# Tuning a minibinder against a Clostridium UPF0122 protein

The target, UPF0122 protein HMPREF1092_00999 from Clostridium, has this sequence: MEDRVEVSLLMDCYSPLLTEKQRNIMEMYYNEDLSLAEIAEINKTSRQAIHDVIKRCSKQLLAYENKLNLLQKSLNREEKIISILDDLKKKYSINTEEYDMLKEELEDL

The starting design is a 91-residue minibinder: MSAEELRRNAQLLRMALRERRKRYRPTGDLERFADQLERFMYYLFGEDPELRAVVDEAVREMWEKGTPEAVEEATQRVIDEVLRRAEELDR

The two are predicted to dock like this:
């Protein structure tokens, strides 16, 4: 079973493919650390129904990543950005503050 | 862990730090920010005794200082140490 932070990274990639209800339930569980009982109370349903939604959505996120590799592509992109910025810093005088600002801005694209 | 795996997990931790920082900023929930990164660092590196020791020290320092800057600095130190060890393995 993947860690909550890893699933959260997958959600960042694939949330448009989930329904709004699925996204809300997954957000409460993986990012807000609410219990199944708390989520079930909010959604006026059983803990088992919430657990089933979370389990199904987690499997869907993994299946999407297996087919589309968006998280892996993001990891590869960040590695390339860092390599390019490091090469530029060596060739030109870019201070640490400018480097960090450029890296953060490029990673958010 | 191979050098490639160390680099991939360091990159994952770097992305996690950025994503968790974005979630921290609107809430100010330092305990969640620190706890989620701590759990993730142990998830990634906790079964390697040498890397676990690095994580242990970083986690101790971030909780001792108790600031969002300390959480970011501690996490970055783990990233840097993991990447340094990956370079050692490539030699």
């Amino acid at each position: 079973m993947e860690d909550r932070v890893e699933v959260s990274l997958l959600m960042d990639c694939y949330s448009p493919l989930l329904t709004e209800k699925q996204r809300n339930i997954m957000e409460m569980y993986y990012n807000e650390d609410l219990s199944l009982a708390e989520i079930a109370e909010i959604n006026k349903t059983s803990r088992q129904a919430i657990h089933d939604v979370i389990k199904r959505c987690s499997k869907q996120l993994l299946a999407y990543e297996n087919k589309l590799n968006l998280l892996q592509k993001s990891l590869n992109r960040e590695e390339k950005i860092i390599s390019i910025l490091d090469d530029l810093k060596k060739k030109y005088s870019i201070n640490t503050e400018e480097y960090d600002m450029l890296k953060e801005e490029l990673e958010d694209l | 862990m191979s050098a490639e795996e160390l680099r991939r997990n360091a990159q994952l931790l770097r992305m996690a730090l950025r994503e968790r920082r974005k979630r921290y900023r609107p809430t100010g929930d330092l305990e969640r920010f620190a706890d989620q990164l701590e759990r993730f660092m142990y998830y990634l590196f906790g079964e390697d005794p040498e890397l676990r020791a690095v994580v242990d020290e970083a986690v101790r320092e971030m909780w001792e200082k108790g600031t969002p800057e300390a959480v970011e600095e501690a996490t970055q130190r783990v990233i840097d140490e993991v990447l340094r060890r990956a370079e050692e393995l490539d030699r």

The site is mostly helical and rich in acid. Target residues D3, E6, D12, E27, E32, D33, E78, E79, E107 and D108 surround a few nonpolar side chains, among them V5, L9 and L75. The binder meets this surface with its first two helices. Every structure and every binding outcome here is a computed prediction, with no measurement behind it.

Each candidate carries one mutation in the binder and is compared with the running best, which at first is the starting design.

## Y43F

Is it true that Y43F would leave binding to the target unaffected? No, predicted binding drops sharply. Y43, on the binder's second helix, rests against target D3 and hydrogen-bonds to target E6. Phenylalanine keeps the ring and gives up only the hydroxyl, yet the candidate cannot be placed on the target with confidence. This suggests that the hydroxyl matters at this acidic spot.

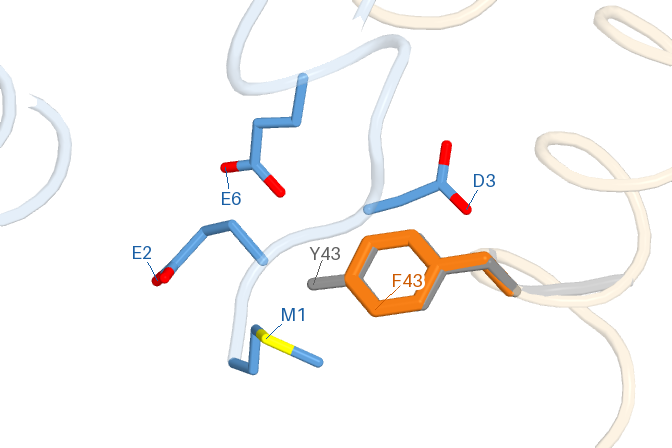
Y43F is overlaid on the earlier pose near target D3 and E6, with the old side chain gray, the new one orange and target residues blue. Only one of the repeated predictions is pictured each time, with dashes for its possible hydrogen bonds; a bond that most other predictions lack is treated as absent in the text.

## R8Q

After R8Q, does the binder attach better than before? No, it is predicted to attach far less well. R8, on the first helix, only grazes target Q72 and L75, but with glutamine no reliable pose emerges. Such faint contacts do not explain the loss, though the arginine's charge may be useful near so acidic a surface.

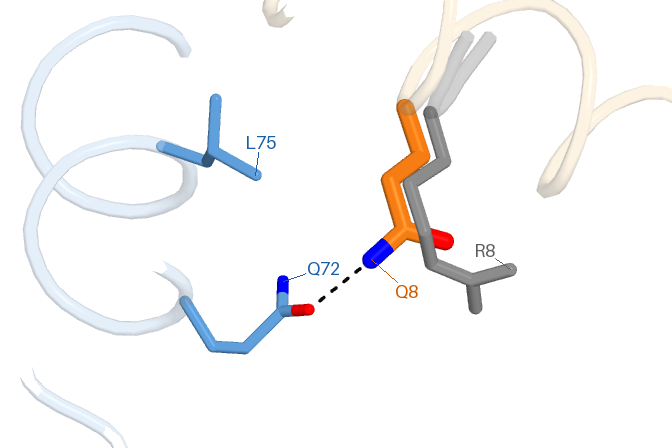
R8Q is shown beside target Q72 and L75.

## R23T

Does the R23T variant still hold onto the target as well as before? Yes, about as well, by prediction. R23, on the first helix, forms salt bridges with target D12 and E27 and lies against N31, whereas the short threonine makes no lasting contact. Meanwhile binder R32 picks up a salt bridge to E27, and binder Q11 and R39 settle against target L75 and D33, respectively. These gains may offset the loss. With no net advantage, the mutation is not kept.

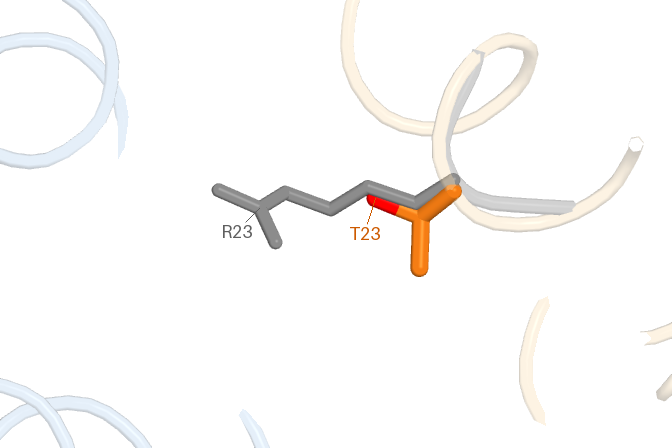
R23T is shown with the old binder overlaid on the new pose and no target residue near enough to draw.

## A16Y

In which direction does A16Y shift affinity? Steeply downward, according to the prediction. A16, on the first helix, sits just within reach of target V5 and L9. With tyrosine there, the binding arrangement becomes uncertain. A plausible reading is that the large, rigid ring does not fit the gap between the two proteins.

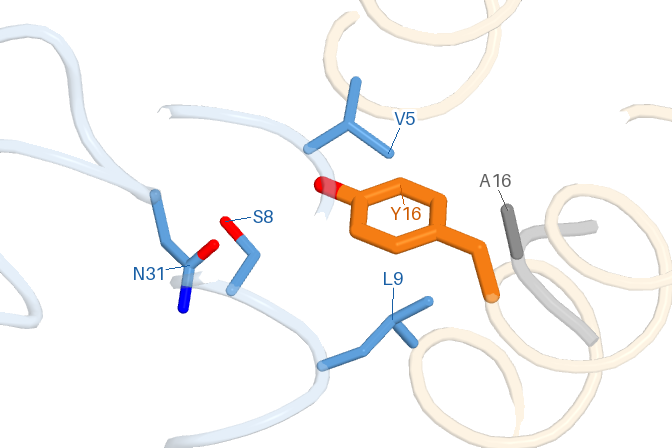
A16Y is shown among target V5, S8, L9 and N31.

## R39W

Would R39W leave binding unchanged? No, computed binding falls a long way. R39, on the second helix, makes a salt bridge with target D33 while sitting close to the like charge of target R4. Tryptophan would remove that repulsion, but it cannot form the salt bridge and adds a broad ring in a charged spot. No convincing complex results.

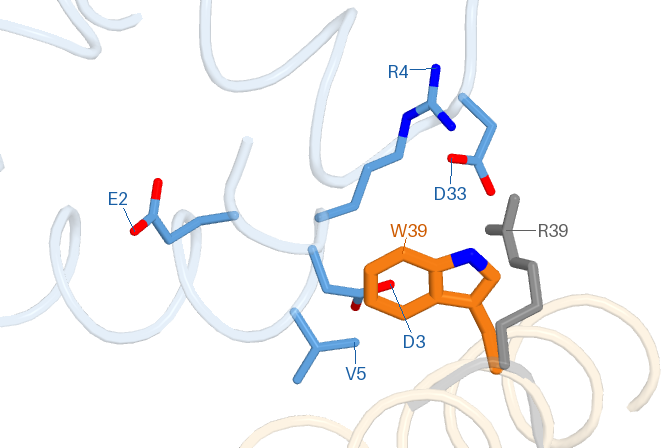
R39W is overlaid on the earlier pose near target D3, R4 and D33.

## Y43L

Can you say whether Y43L makes the binder attach better? It is expected to attach much less well, and its position on the target is left unresolved. Leucine offers neither the ring that lies against target D3 nor the hydroxyl that reaches E6. Since phenylalanine also fares badly, nonpolar bulk alone seems insufficient at position 43.

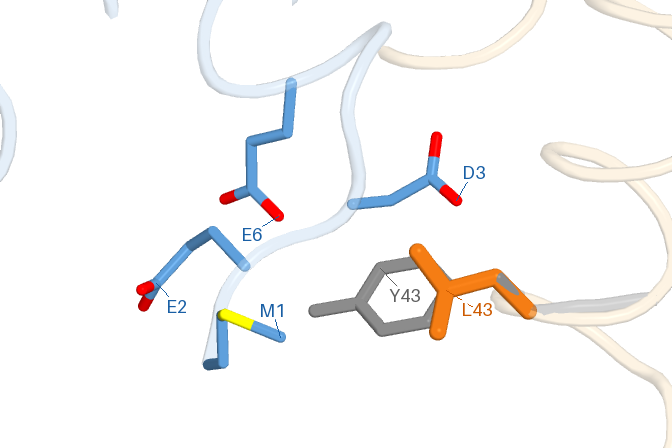
Y43L is overlaid on the earlier pose near target D3 and E6.

## R39E

Does R39E keep as good a hold on the target? No, the predicted hold is weaker, although the drop is smaller than with tryptophan. Reversing the charge swaps partners: the salt bridge to target D33 goes, and the glutamate pairs with target R4. Having a charged partner may soften the loss, but an acid near D33 appears to suit the site less well than arginine does.

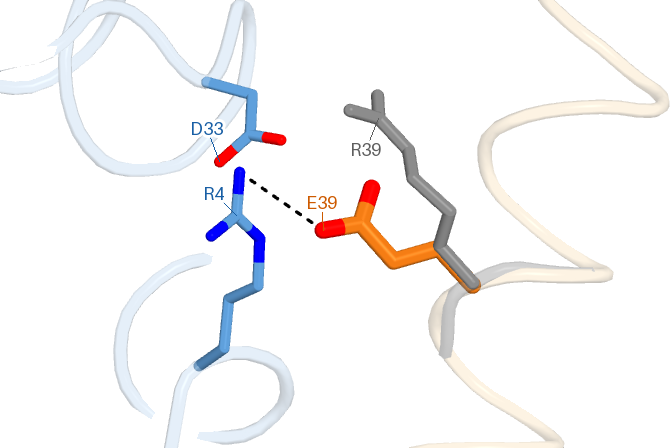
R39E is shown by target R4 and D33, with the old binder overlaid on the new pose.

## R20Q

Which way does R20Q move affinity? Predicted affinity goes far down. R20, on the first helix, hydrogen-bonds to target S8 and N31. Glutamine can also donate hydrogen bonds, but it is shorter and neutral, and this candidate finds no dependable pose. Arginine's reach, its charge or both are probably needed.

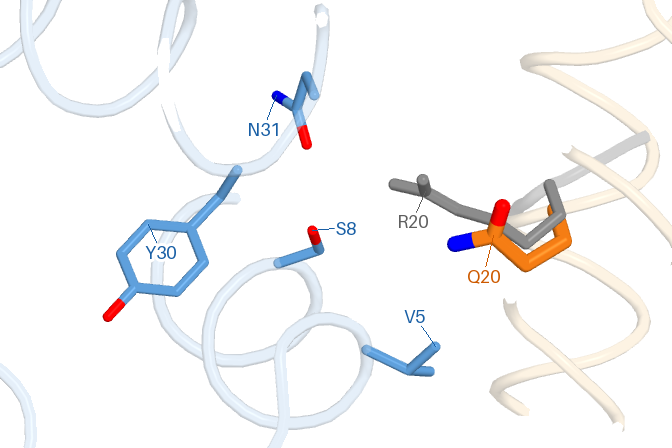
R20Q is shown with target V5, S8, Y30 and N31.

## L12A

Is it true that L12A makes no difference to binding? No, modelled binding drops heavily. L12, on the first helix, nestles against target L75, one of the site's few nonpolar side chains. Alanine trims it to a methyl group, and the complex is no longer well defined. The likely cost is the loss of hydrophobic packing.

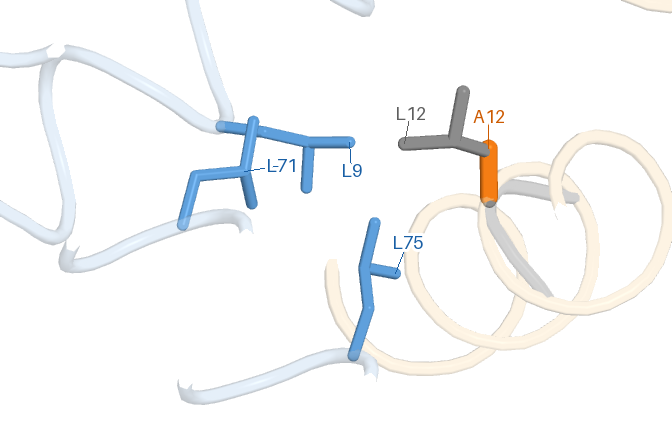
L12A is overlaid on the earlier pose near target L9, L71 and L75.

## A16L

Does the binder attach better after A16L? No, it is predicted to attach about as before. Leucine makes full contact with target V5 and L9, which alanine only brushes, and binder L12 also reaches V5. Binder Q11 trades its hydrogen bond to target E79 for one to the backbone of L75, and leans on that residue too. Position 16 thus seems to have room for leucine, though not for tyrosine. The added packing brings no clear benefit, so alanine stays.

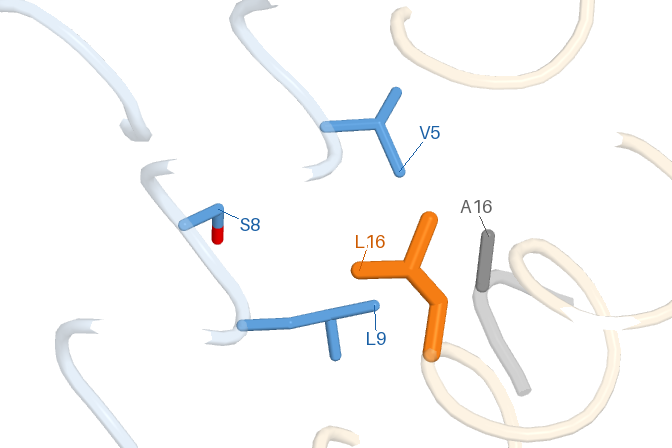
A16L is shown against target V5, S8 and L9.

## R18E

Does the R18E variant hold on as well as the running best? No, it is expected to hold on far less well. R18, on the first helix, forms salt bridges with target E78 and E107 and lies along the latter. Glutamate would put a negative charge among those acids, and repulsion in place of attraction probably explains why no trustworthy pose appears.

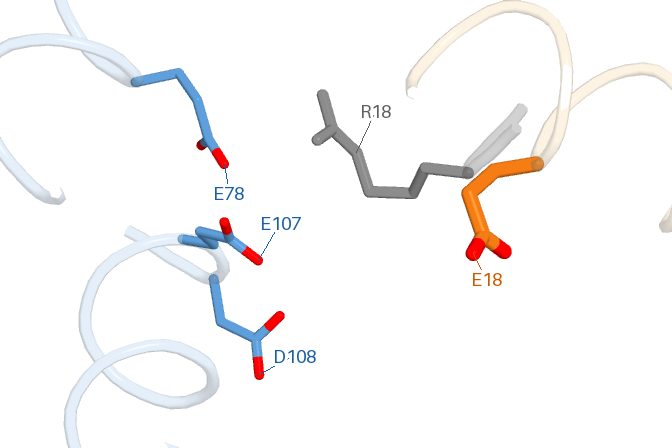
R18E is shown near target E78, E107 and D108.

## R39Y

What direction would you predict for affinity after R39Y? The computed shift is strongly downward, with no settled placement on the target. Tyrosine can hydrogen-bond, but it cannot replace arginine's salt bridge to target D33. Both aromatics tried here do worse than glutamate, which suggests that this spot between target R4 and D33 prefers a flexible, charged side chain, ideally a positive one.

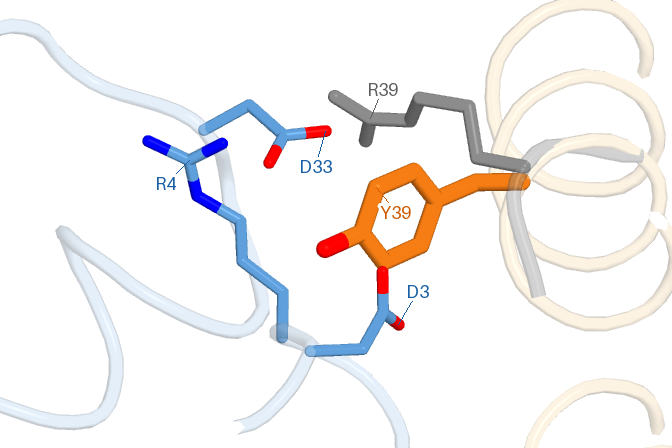
R39Y is overlaid on the earlier pose near target D3, R4 and D33.

## Q36K

Would binding be unaffected by Q36K? No, it is predicted to fall sharply. Q36, on the second helix, hydrogen-bonds to target D33. Lysine looks like a natural partner for an aspartate, yet the candidate cannot be docked with any certainty. The known contacts do not explain this, and it warns us that extra positive charge need not help against an acidic target.

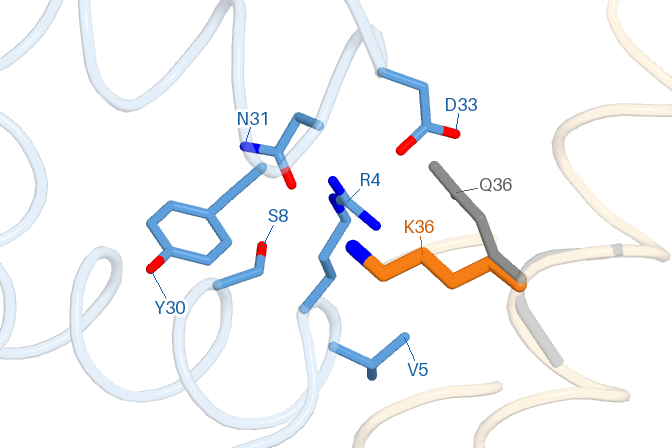
Q36K is shown near target R4, S8, N31 and D33.

## Q36Y

With Q36Y, does the binder attach any better? No, the prediction is about the same as before. Tyrosine gives up the bond to target D33, hydrogen-bonds to target S8 and rests on N31. At the same time, binder R20 loses its own bond to S8. The changes appear to cancel, and glutamine is retained.

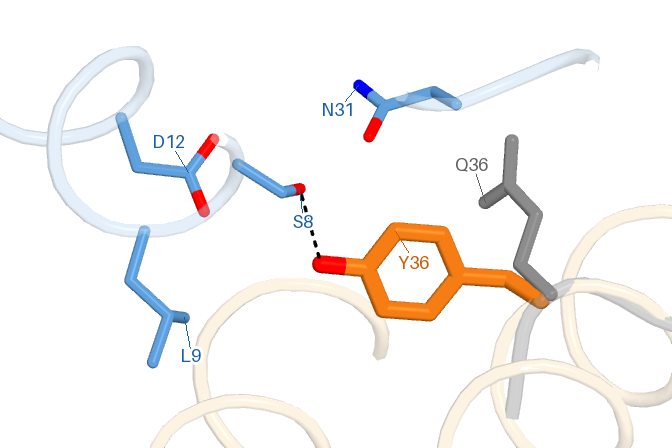
Q36Y is shown near target S8, L9, D12 and N31, with the old binder overlaid on the new pose.

## L12G

Does L12G preserve the binder's hold? No, the modelled hold is much weaker and the pose is in doubt. Glycine removes the whole side chain that meets target L75, and it also tends to destabilize helices. Because helix-friendly alanine fares badly too, the missing nonpolar bulk is the simpler explanation for both results.

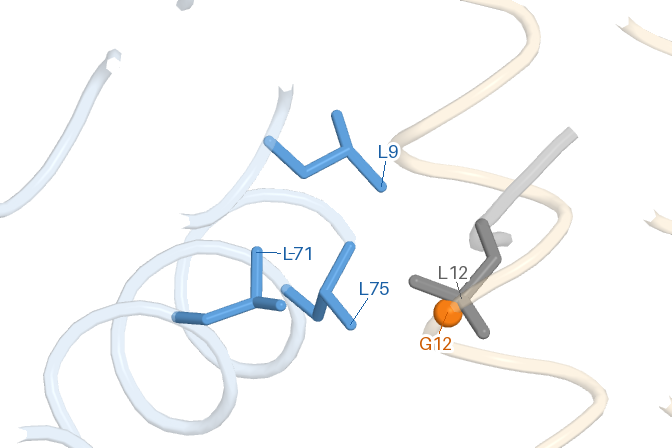
L12G is shown near target L9, L71 and L75.

## M15R

In which direction does M15R push affinity? Upward; predicted affinity rises. M15, on the first helix, lies against target S74 and L75. Arginine keeps the L75 contact, adds one with L9, hydrogen-bonds to the side chain and backbone of S74, and forms a salt bridge with E78. Binder Q11 also comes to rest on L75. Arginine seems to suit this boundary because its carbon stem can cover leucines while its charged tip reaches an acid. This candidate becomes the running best, and M15R is carried forward.

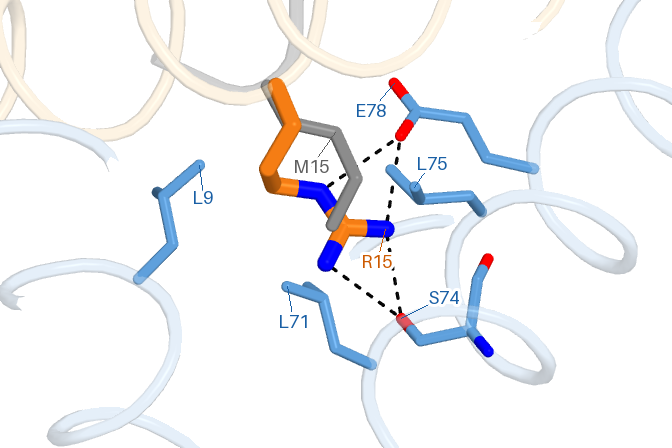
M15R is shown with target L9, S74, L75 and E78.

## R32F

Is it true that adding R32F would leave binding unaffected? No, predicted binding drops. In the running best, R32 on the second helix leans on target E32, whereas phenylalanine lies against target N31 and D33. Binder Q11 gains contact with target E79, and binder R20 bonds to the backbone of target Y30. However, two salt bridges disappear, from binder R23 to target E27 and from binder R39 to target D33. The ring may cost more by disturbing its neighbours than it earns by packing.

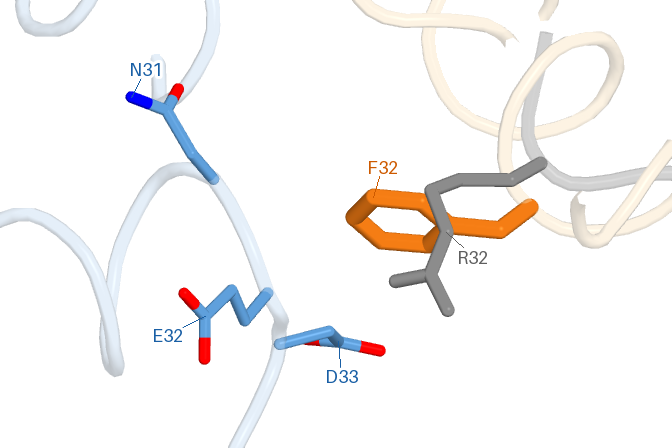
R32F is shown beside target N31, E32 and D33.

## Q36S

Can you tell whether Q36S improves attachment? The candidate is predicted to attach less well than the running best. Serine is polar, but apparently too short to replace glutamine's hydrogen bond to target D33, and it keeps no stable contact with the target. Taken with the tyrosine and lysine results, this suggests that position 36 prefers a neutral hydrogen-bonding group with enough reach.

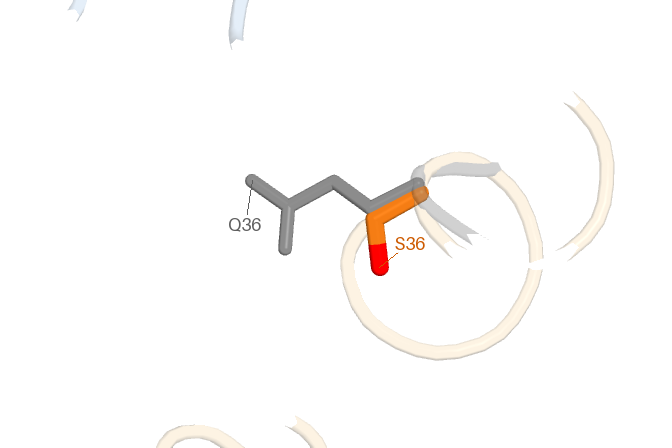
Q36S is shown with the old binder overlaid on the new pose and no target residue within drawing range.

## E19M

Does the E19M variant still hold on as well as before? Yes, and it is predicted to hold on even better. E19, on the first helix, touches target L9 but sits near the like charge of target D12. Neutral methionine lies against D12 instead. Binder R18 gains a salt bridge with target D108, and binder R21 gains one with target E104. Binder R15 loses its hydrogen bond to the side chain of target S74 and moves near the like charge of target R77. Relief of the repulsion and the new salt bridges probably outweigh those costs. E19M is kept in the new running best.

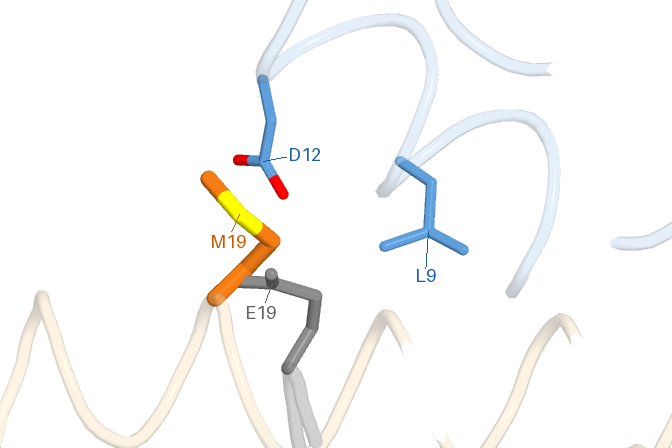
E19M is shown beside target L9 and D12.

## What the target wants from a binder

The best design overall is M15R/E19M: MSAEELRRNAQLLRRALRMRRKRYRPTGDLERFADQLERFMYYLFGEDPELRAVVDEAVREMWEKGTPEAVEEATQRVIDEVLRRAEELDR

Its modelled interface is confident, and it is predicted to bind far better than the starting design.

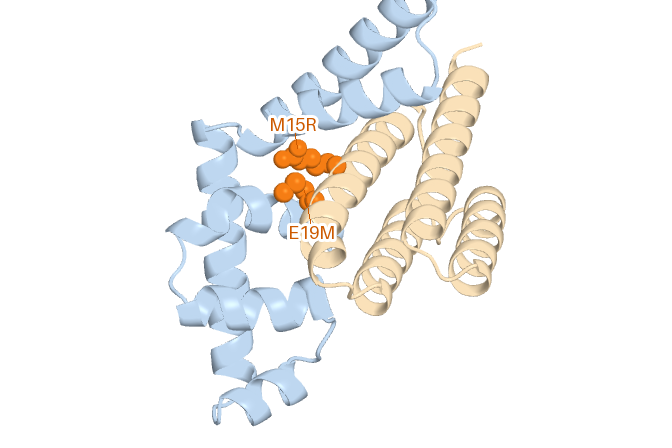
The whole final complex is shown with the target pale blue, the binder pale orange and the M15R/E19M side chains as orange spheres.

On the first helix, the predictions favor arginines at positions 8, 15, 18 and 20. In the final model, binder R8 pairs with target E6, R15 with E78, R18 with E107 and D108, and R20 with D12 while also bonding to S8 and N31. Position 12 wants a sizeable nonpolar side chain, whose leucine now meets target L9. Position 19 does better with neutral methionine than with an acid beside target D12. Position 16 accepts alanine or leucine, and position 23 tolerates threonine despite the salt bridges it loses.

On the second helix, the predictions favor arginine at 39, facing target D33, and tyrosine at 43, which now hydrogen-bonds to target R4 and D33. Binder F40 and L44 cover target V5, although neither is tested by mutation. Arginine is preferred over phenylalanine at 32, and glutamine or tyrosine suits 36.

The changes to avoid, by these predictions, are acids facing the target's acids, aromatic rings at 16, 32 or 39, a shrunken side chain at 12, lysine or serine at 36, and loss of the hydroxyl at 43.